The starting design was a 70-residue minibinder that sat against UPF0122 protein DCP51_01130, from Bacillota, mainly through its first and fourth helices.

The target sequence was: MDDKRAVICKLIDFYAGVLSTRQREVLELYYYEDFSLAEIAENLGITRQGVRDNIKHGEEALFDFEDKLGLIKKNVFISETAHRIIELTDNEKIKELASEIIVSCS

The binder began as: SLEELNEKLAKSVRQQSATREGEEVLRAFKRMKREAKGPLTVEQLEAFYARYPKVLGKDFAYVLDHFKRQ

Modelled complex:
Amino acid sequence: MDDKRAVICKLIDFYAGVLSTRQREVLELYYYEDFSLAEIAENLGITRQGVRDNIKHGEEALFDFEDKLGLIKKNVFISETAHRIIELTDNEKIKELASEIIVSCS
Amino acid sequence: SLEELNEKLAKSVRQQSATREGEEVLRAFKRMKREAKGPLTVEQLEAFYARYPKVLGKDFAYVLDHFKRQ
């Protein structure tokens, strides 16, 4: 069973830039900082229902973007392939290039 | 940069599963960040990785190695 928090945090890490400013603010406070709905509402000067709505719509957008673009899926494939390249060669320049790929995916 | 290194560790920690080990790493990270009152040093990041290498995996080791070579 996947942890919803871990999944959403990964989605935010990849897709925050496509969210509205308010959706990103709410999601980051909720998932990155562990603020309660009441604390977020007070912090941003909106209602608790407004916070819940931004979380719901923000989460829907995050999943939709991954469904359409697959950036996380591609990142995993590229990183795993770079790891396999390191395992297959003794050439230090090739290993360095593959490690740079891994770093860029991280 | 040290700021990028800190963010990459924070990112790895946030993405941990809901296992007992993952929750322990998250709690330990939050405690360390609170006590540090600022960006973690390279030594602190290395020590944290060394404590939880199985949960944090090989990717952060590559990140640390890359940073140290610069």
């Amino acid at each position: 069973m996947d942890d919803k928090r871990a999944v959403i945090c990964k989605l935010i890490d990849f897709y925050a830039g496509v969210l509205s400013t308010r959706q990103r603010e709410v999601l980051e406070l909720y998932y990155y900082e562990d603020f309660s709905l009441a604390e977020i509402a007070e912090n941003l000067g909106i209602t608790r229902q407004g916070v819940r709505d931004n979380i719901k719509h923000g989460e829907e957008a995050l999943f939709d973007f991954e469904d359409k673009l697959g950036l996380i899926k591609k990142n995993v494939f590229i990183s795993e392939t770079a790891h396999r390249i390191i395992e297959l060669t003794d050439n230090e320049k090739i290993k360095e290039l593959a490690s740079e790929i891994i770093v860029s995916c991280s | 940069s040290l700021e990028e290194l800190n963010e990459k560790l924070a990112k790895s920690v946030r993405q941990q599963s809901a296992t007992r080990e993952g929750e322990e790493v998250l709690r330990a990270f939050k405690r360390m960040k609170r006590e540090a009152k600022g960006p973690l040093t390279v030594e602190q990041l290395e020590a944290f990785y060394a404590r939880y290498p199985k949960v944090l995996g090989k990717d952060f080791a590559y990140v640390l190695d890359h940073f140290k070579r610069q």

Every structure and outcome here came from computational prediction of the interface, with nothing measured.

On binder helix 1, R14 lay against target C9 and Y32 and formed a salt bridge with target D13, which binder K11 and Q15 also touched. On helix 4, D59, Y62, V63 and H66 covered a largely hydrophobic target patch of H83, I86, S99, I102 and V103.

The first design changed the binder from E to R at position 35, Y to L at position 62 and H to E at position 66. It came out behind the start in the prediction. Y62 had rested on target H83, I86, S99 and I102, and H66 on target V103. Losing both rings may have cost that packing, but the variant could not be placed reliably.

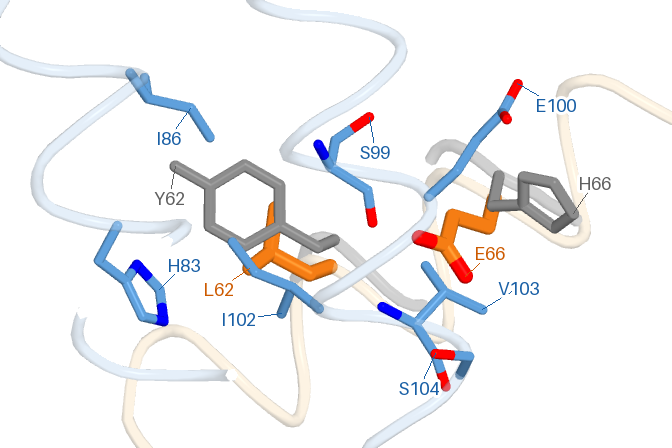
Y to L at 62 and H to E at 66, overlaid on the earlier pose near target H83, I86, I102 and V103, with old side chains gray, new ones orange and target residues blue. Dashes in these pictures mark polar contacts in a single prediction; the text follows the consensus of the predictions, so the two can differ.

Next came Q to N at position 15, D to N at position 59 and V to I at position 63, which were predicted to destabilize the complex. Conservative as they looked, all altered contact residues, including D59, whose carboxylate could suit its hydrogen-bond partner, target H83. No dependable pose emerged.

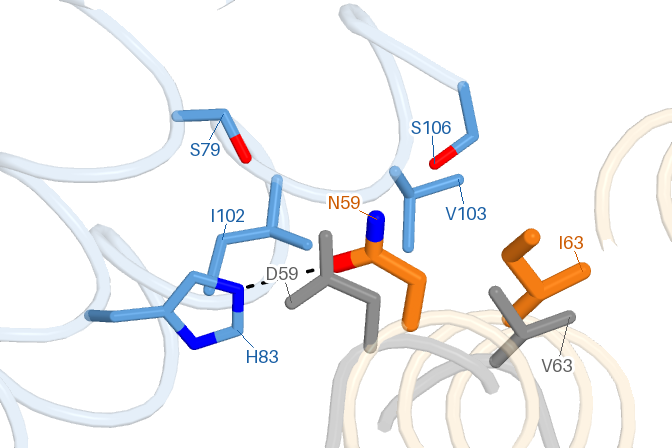
D to N at 59 and V to I at 63, near target H83, I102 and V103.

With Q to A at position 15, E to Q at position 23 and R to K at position 51, the design came out ahead in the prediction. Q15 had touched target K10 and hydrogen-bonded to target D13, whereas alanine only grazed target A6. Binder Q16 gained a backbone hydrogen bond to target R5, and positions 23 and 51 made no lasting contact. Perhaps a smaller side chain let the end of helix 1 settle. All three replacements were kept.

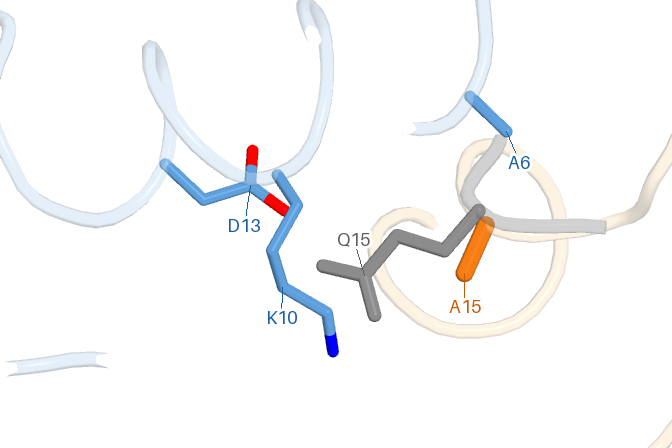
Q to A at 15, beside target A6, K10 and D13.

Adding Q to S at position 16, R to P at position 20 and K to L at position 30 left the prediction about level, so they were not kept. The bond to target R5 disappeared, and position 30, on helix 2, traded a salt bridge with target D34 for packing against target E33. Either those polar contacts mattered little or something offset their loss.

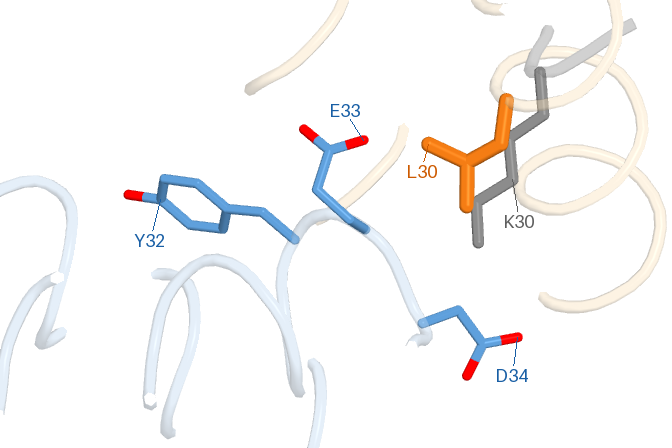
K to L at 30, beside target Y32, E33 and D34.

E to A at position 3, S to A at position 12 and P to R at position 53 were together predicted to stabilize the complex, giving the best design so far. None of these positions held the target before or after, and binder Q16 lost its bond to target R5, so contacts did not explain the gain. The new residues generally favor helices, which may have steadied helices 1 and 3.

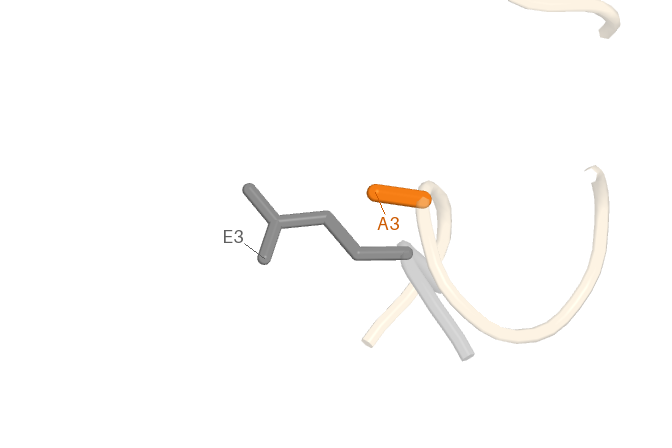
E to A at 3, with no target residue near enough to draw.

The following design carried K to R at position 8, Q to F at position 23 and Y to V at position 62, and fell behind in the prediction. Position 8 moved its hydrogen bond from the backbone of target S106 to that of V103, and F23 met target M1. V62 retained target S99 and I102 but no longer reached H83 or I86. That shorter reach may have outweighed gains elsewhere, including a hydrogen bond from binder D59 to target S79.

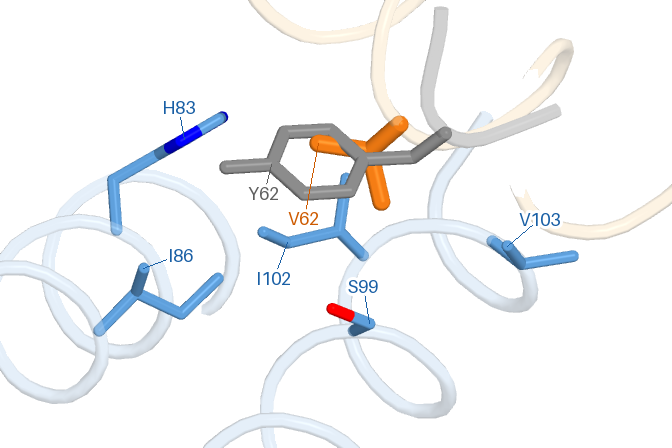
Y to V at 62, facing target H83, I86, S99 and I102.

R to M at position 14, S to R at position 17 and D to Q at position 59 were predicted to destabilize the complex greatly. There was no trustworthy pose to inspect. Methionine could not reproduce the salt bridge from R14 to target D13, a plausible cost, though position 59 lost its charge too.

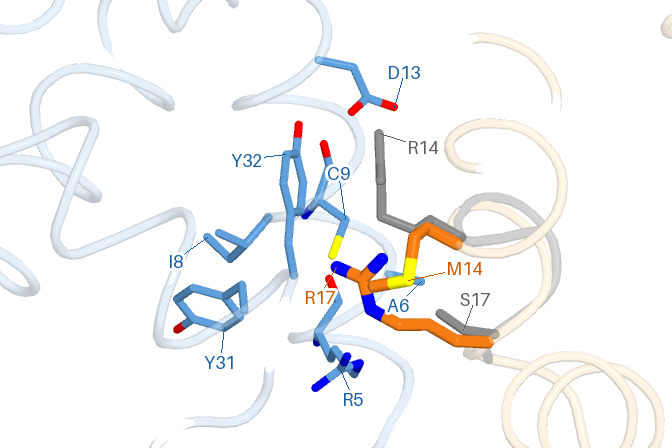
S to R at 17 and R to M at 14, overlaid on the earlier pose near target A6, C9, D13 and Y32.

Another design combined K to V at position 8, A to Y at position 18 and Q to N at position 23. It came out far behind in the prediction, its placement uncertain. Valine lacked the amino group for lysine's hydrogen bond to the target backbone, and tyrosine may have crowded the loop where A18 had skimmed target D2, D3 and A6.

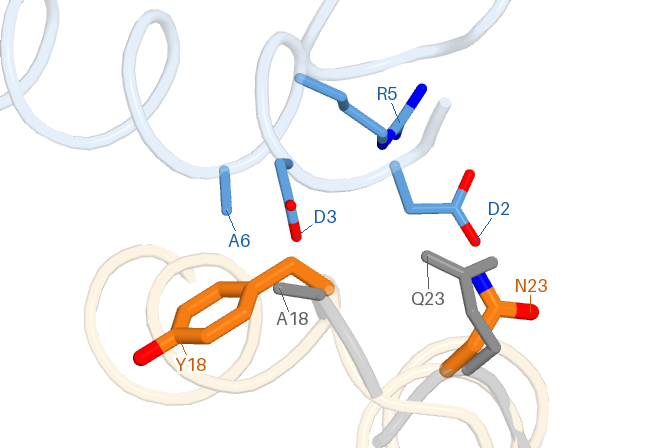
A to Y at 18 and Q to N at 23, overlaid on the earlier pose near target D2, D3, R5 and A6.

Then came R to P at position 20, A to G at position 61 and F to Y at position 67. This came out ahead in the prediction and became the best design so far. None of the three engaged the target, in old form or new, and binder Y62 lost its contact with target H83, so the interface offered no explanation. Proline may have suited the start of helix 2, although it had also appeared in the design that came out level.

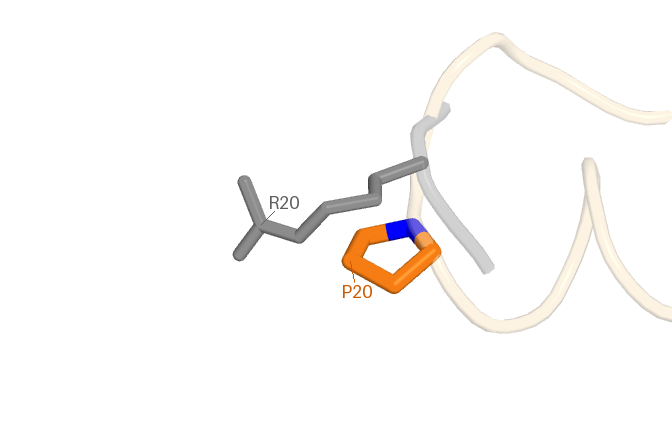
R to P at 20, with no target residue within drawing range.

On that background, R to H at position 14, V to I at position 63 and H to F at position 66 were predicted to destabilize the complex severely. The binder found no convincing position. Histidine, shorter and mostly neutral, was probably a poor substitute for an arginine spanning target C9, Y32 and D13, but both residues on target V103 had also grown.

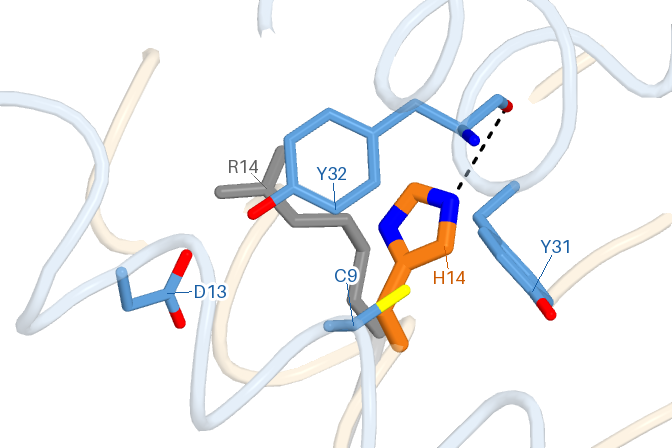
R to H at 14, near target C9, D13 and Y32.

K to H at position 11, A to V at position 15 and Y to T at position 62 put the design far behind in the prediction. Its contacts could not be read with confidence. K11 had laid a positive side chain against acidic target D13, and Y62 had covered target I86, S99 and I102. Histidine and the small, polar threonine seemed unlikely to fill those roles.

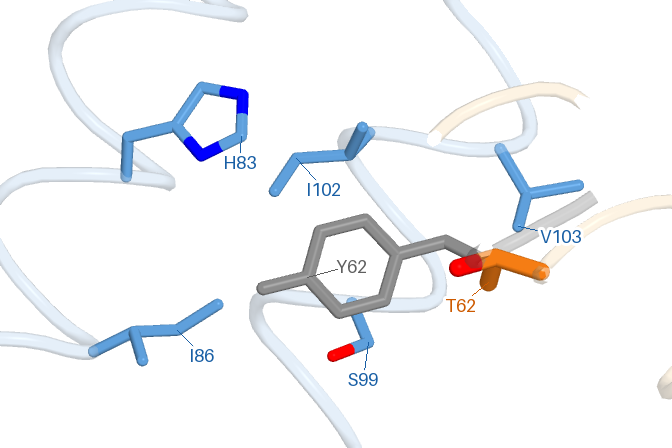
Y to T at 62, facing target I86, S99 and I102.

With K to Q at position 8, Y to W at position 62 and R to Y at position 69, the complex was predicted to be strongly destabilized, and no clear pose formed. K8 had bonded to the backbone of target V103 and S106, while R69 had only brushed target E96. Tryptophan kept position 62 aromatic but may have been too broad for the tyrosine's site.

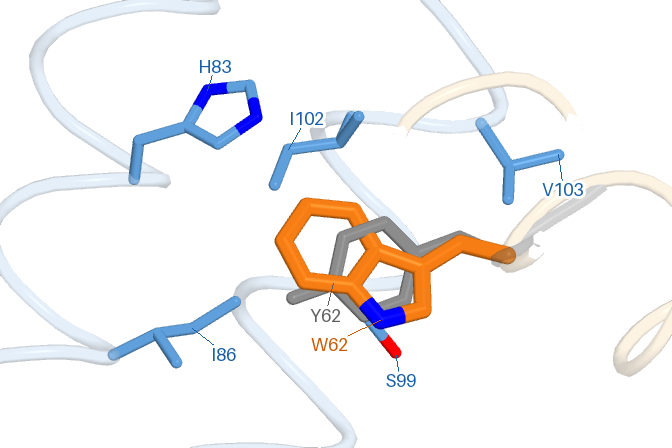
Y to W at 62, among target H83, I86, S99 and I102.

A design with Q to A at position 16, D to H at position 59 and Y to L at position 62 landed far behind in the prediction, without a reliable placement. Q16 had made only glancing contact with target A6. The likelier cause lay in helix 4, where D59 and Y62 had both pressed on target I102.

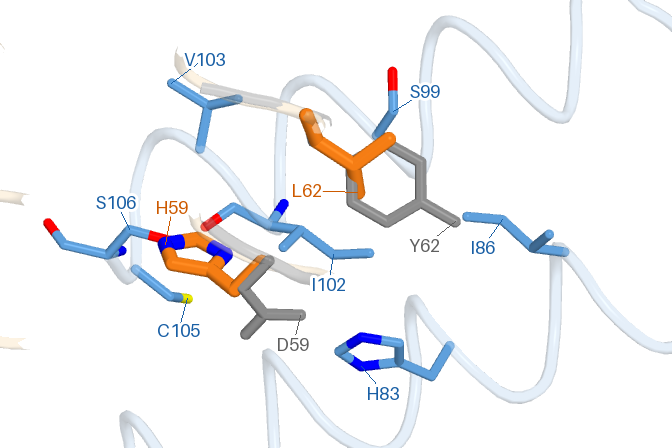
Y to L at 62 and D to H at 59, overlaid on the earlier pose near target H83, I86 and I102.

A to W at position 15, Q to L at position 16 and D to Y at position 59 were predicted to destabilize the complex sharply. The arrangement was unresolved, but large rings had replaced a small residue beside target A6 and the aspartate bonded to target H83, so crowding at either site was plausible.

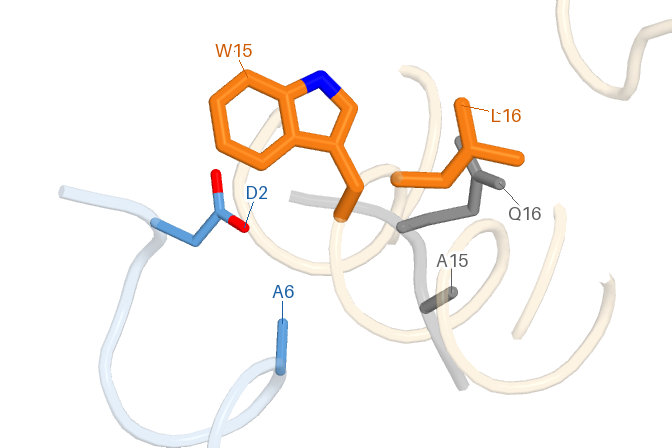
A to W at 15 and Q to L at 16, overlaid on the earlier pose near target D2 and A6.

After L to Y at position 26, K to R at position 30 and D to R at position 59, the design trailed far behind in the prediction and had no credible pose. L26 had made no regular contact, and position 30 kept the charge suited to target D34. Suspicion therefore fell on the longer, oppositely charged residue at 59, though it was not tested alone.

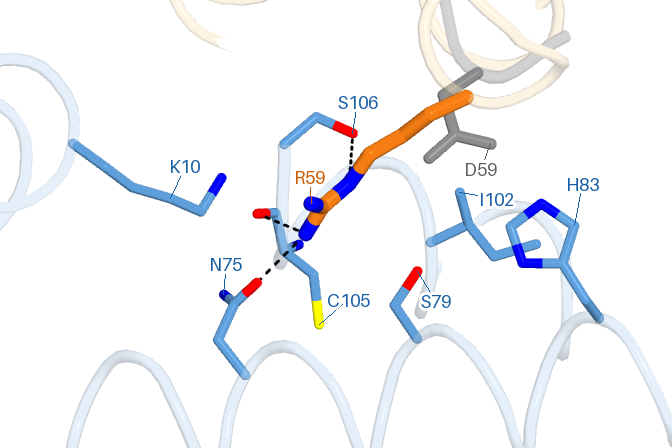
D to R at 59, near target S79, H83 and I102.

A to D at position 15, S to H at position 17 and V to I at position 63 came out far behind in the prediction. D15 gained a salt bridge with target K10 but brought its negative charge close to target D13. H17 made no lasting contact, I63 touched target S106 as well as V103, and binder K8 lost its bond to target V103. Repulsion at 15 may have outweighed the additions, even though binder E7 no longer sat near target D13.

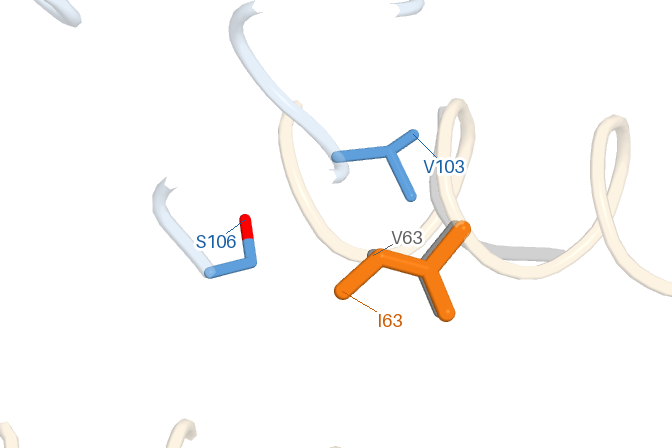
V to I at 63, beside target V103 and S106.

The best design overall came out far ahead of the start in the prediction. It combined the three retained sets: A15, Q23 and K51; A3, A12 and R53; and P20, G61 and Y67.

Its sequence was: SLAELNEKLAKAVRAQSATPEGQEVLRAFKRMKREAKGPLTVEQLEAFYAKYRKVLGKDFGYVLDHYKRQ

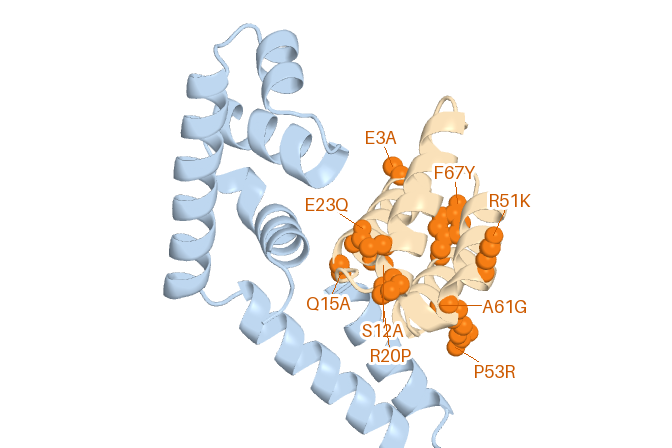
The whole final complex, with the target pale blue, the binder pale orange and side chains that differ from the start as orange spheres.

Replacements always came in threes, so preferences at single positions remained inferences. On binder helix 1, the predictions favored long, positive side chains: R14 across target C9, Y32 and D13, K11 against target D13, and K8 reaching the backbone of target V103 and S106. On helix 4, they favored a short acid at 59 for target H83, tyrosine at 62 over target I86, S99 and I102, and V63 and H66 on target V103. The salt bridge from binder K30 to target D34 looked more negotiable.

The predicted gains came with a small, neutral residue at binder position 15 and with replacements away from the interface. The predictions argued against bulk or negative charge at 15, and against disturbing binder R14, D59 or Y62, since every design that replaced any of them fell behind.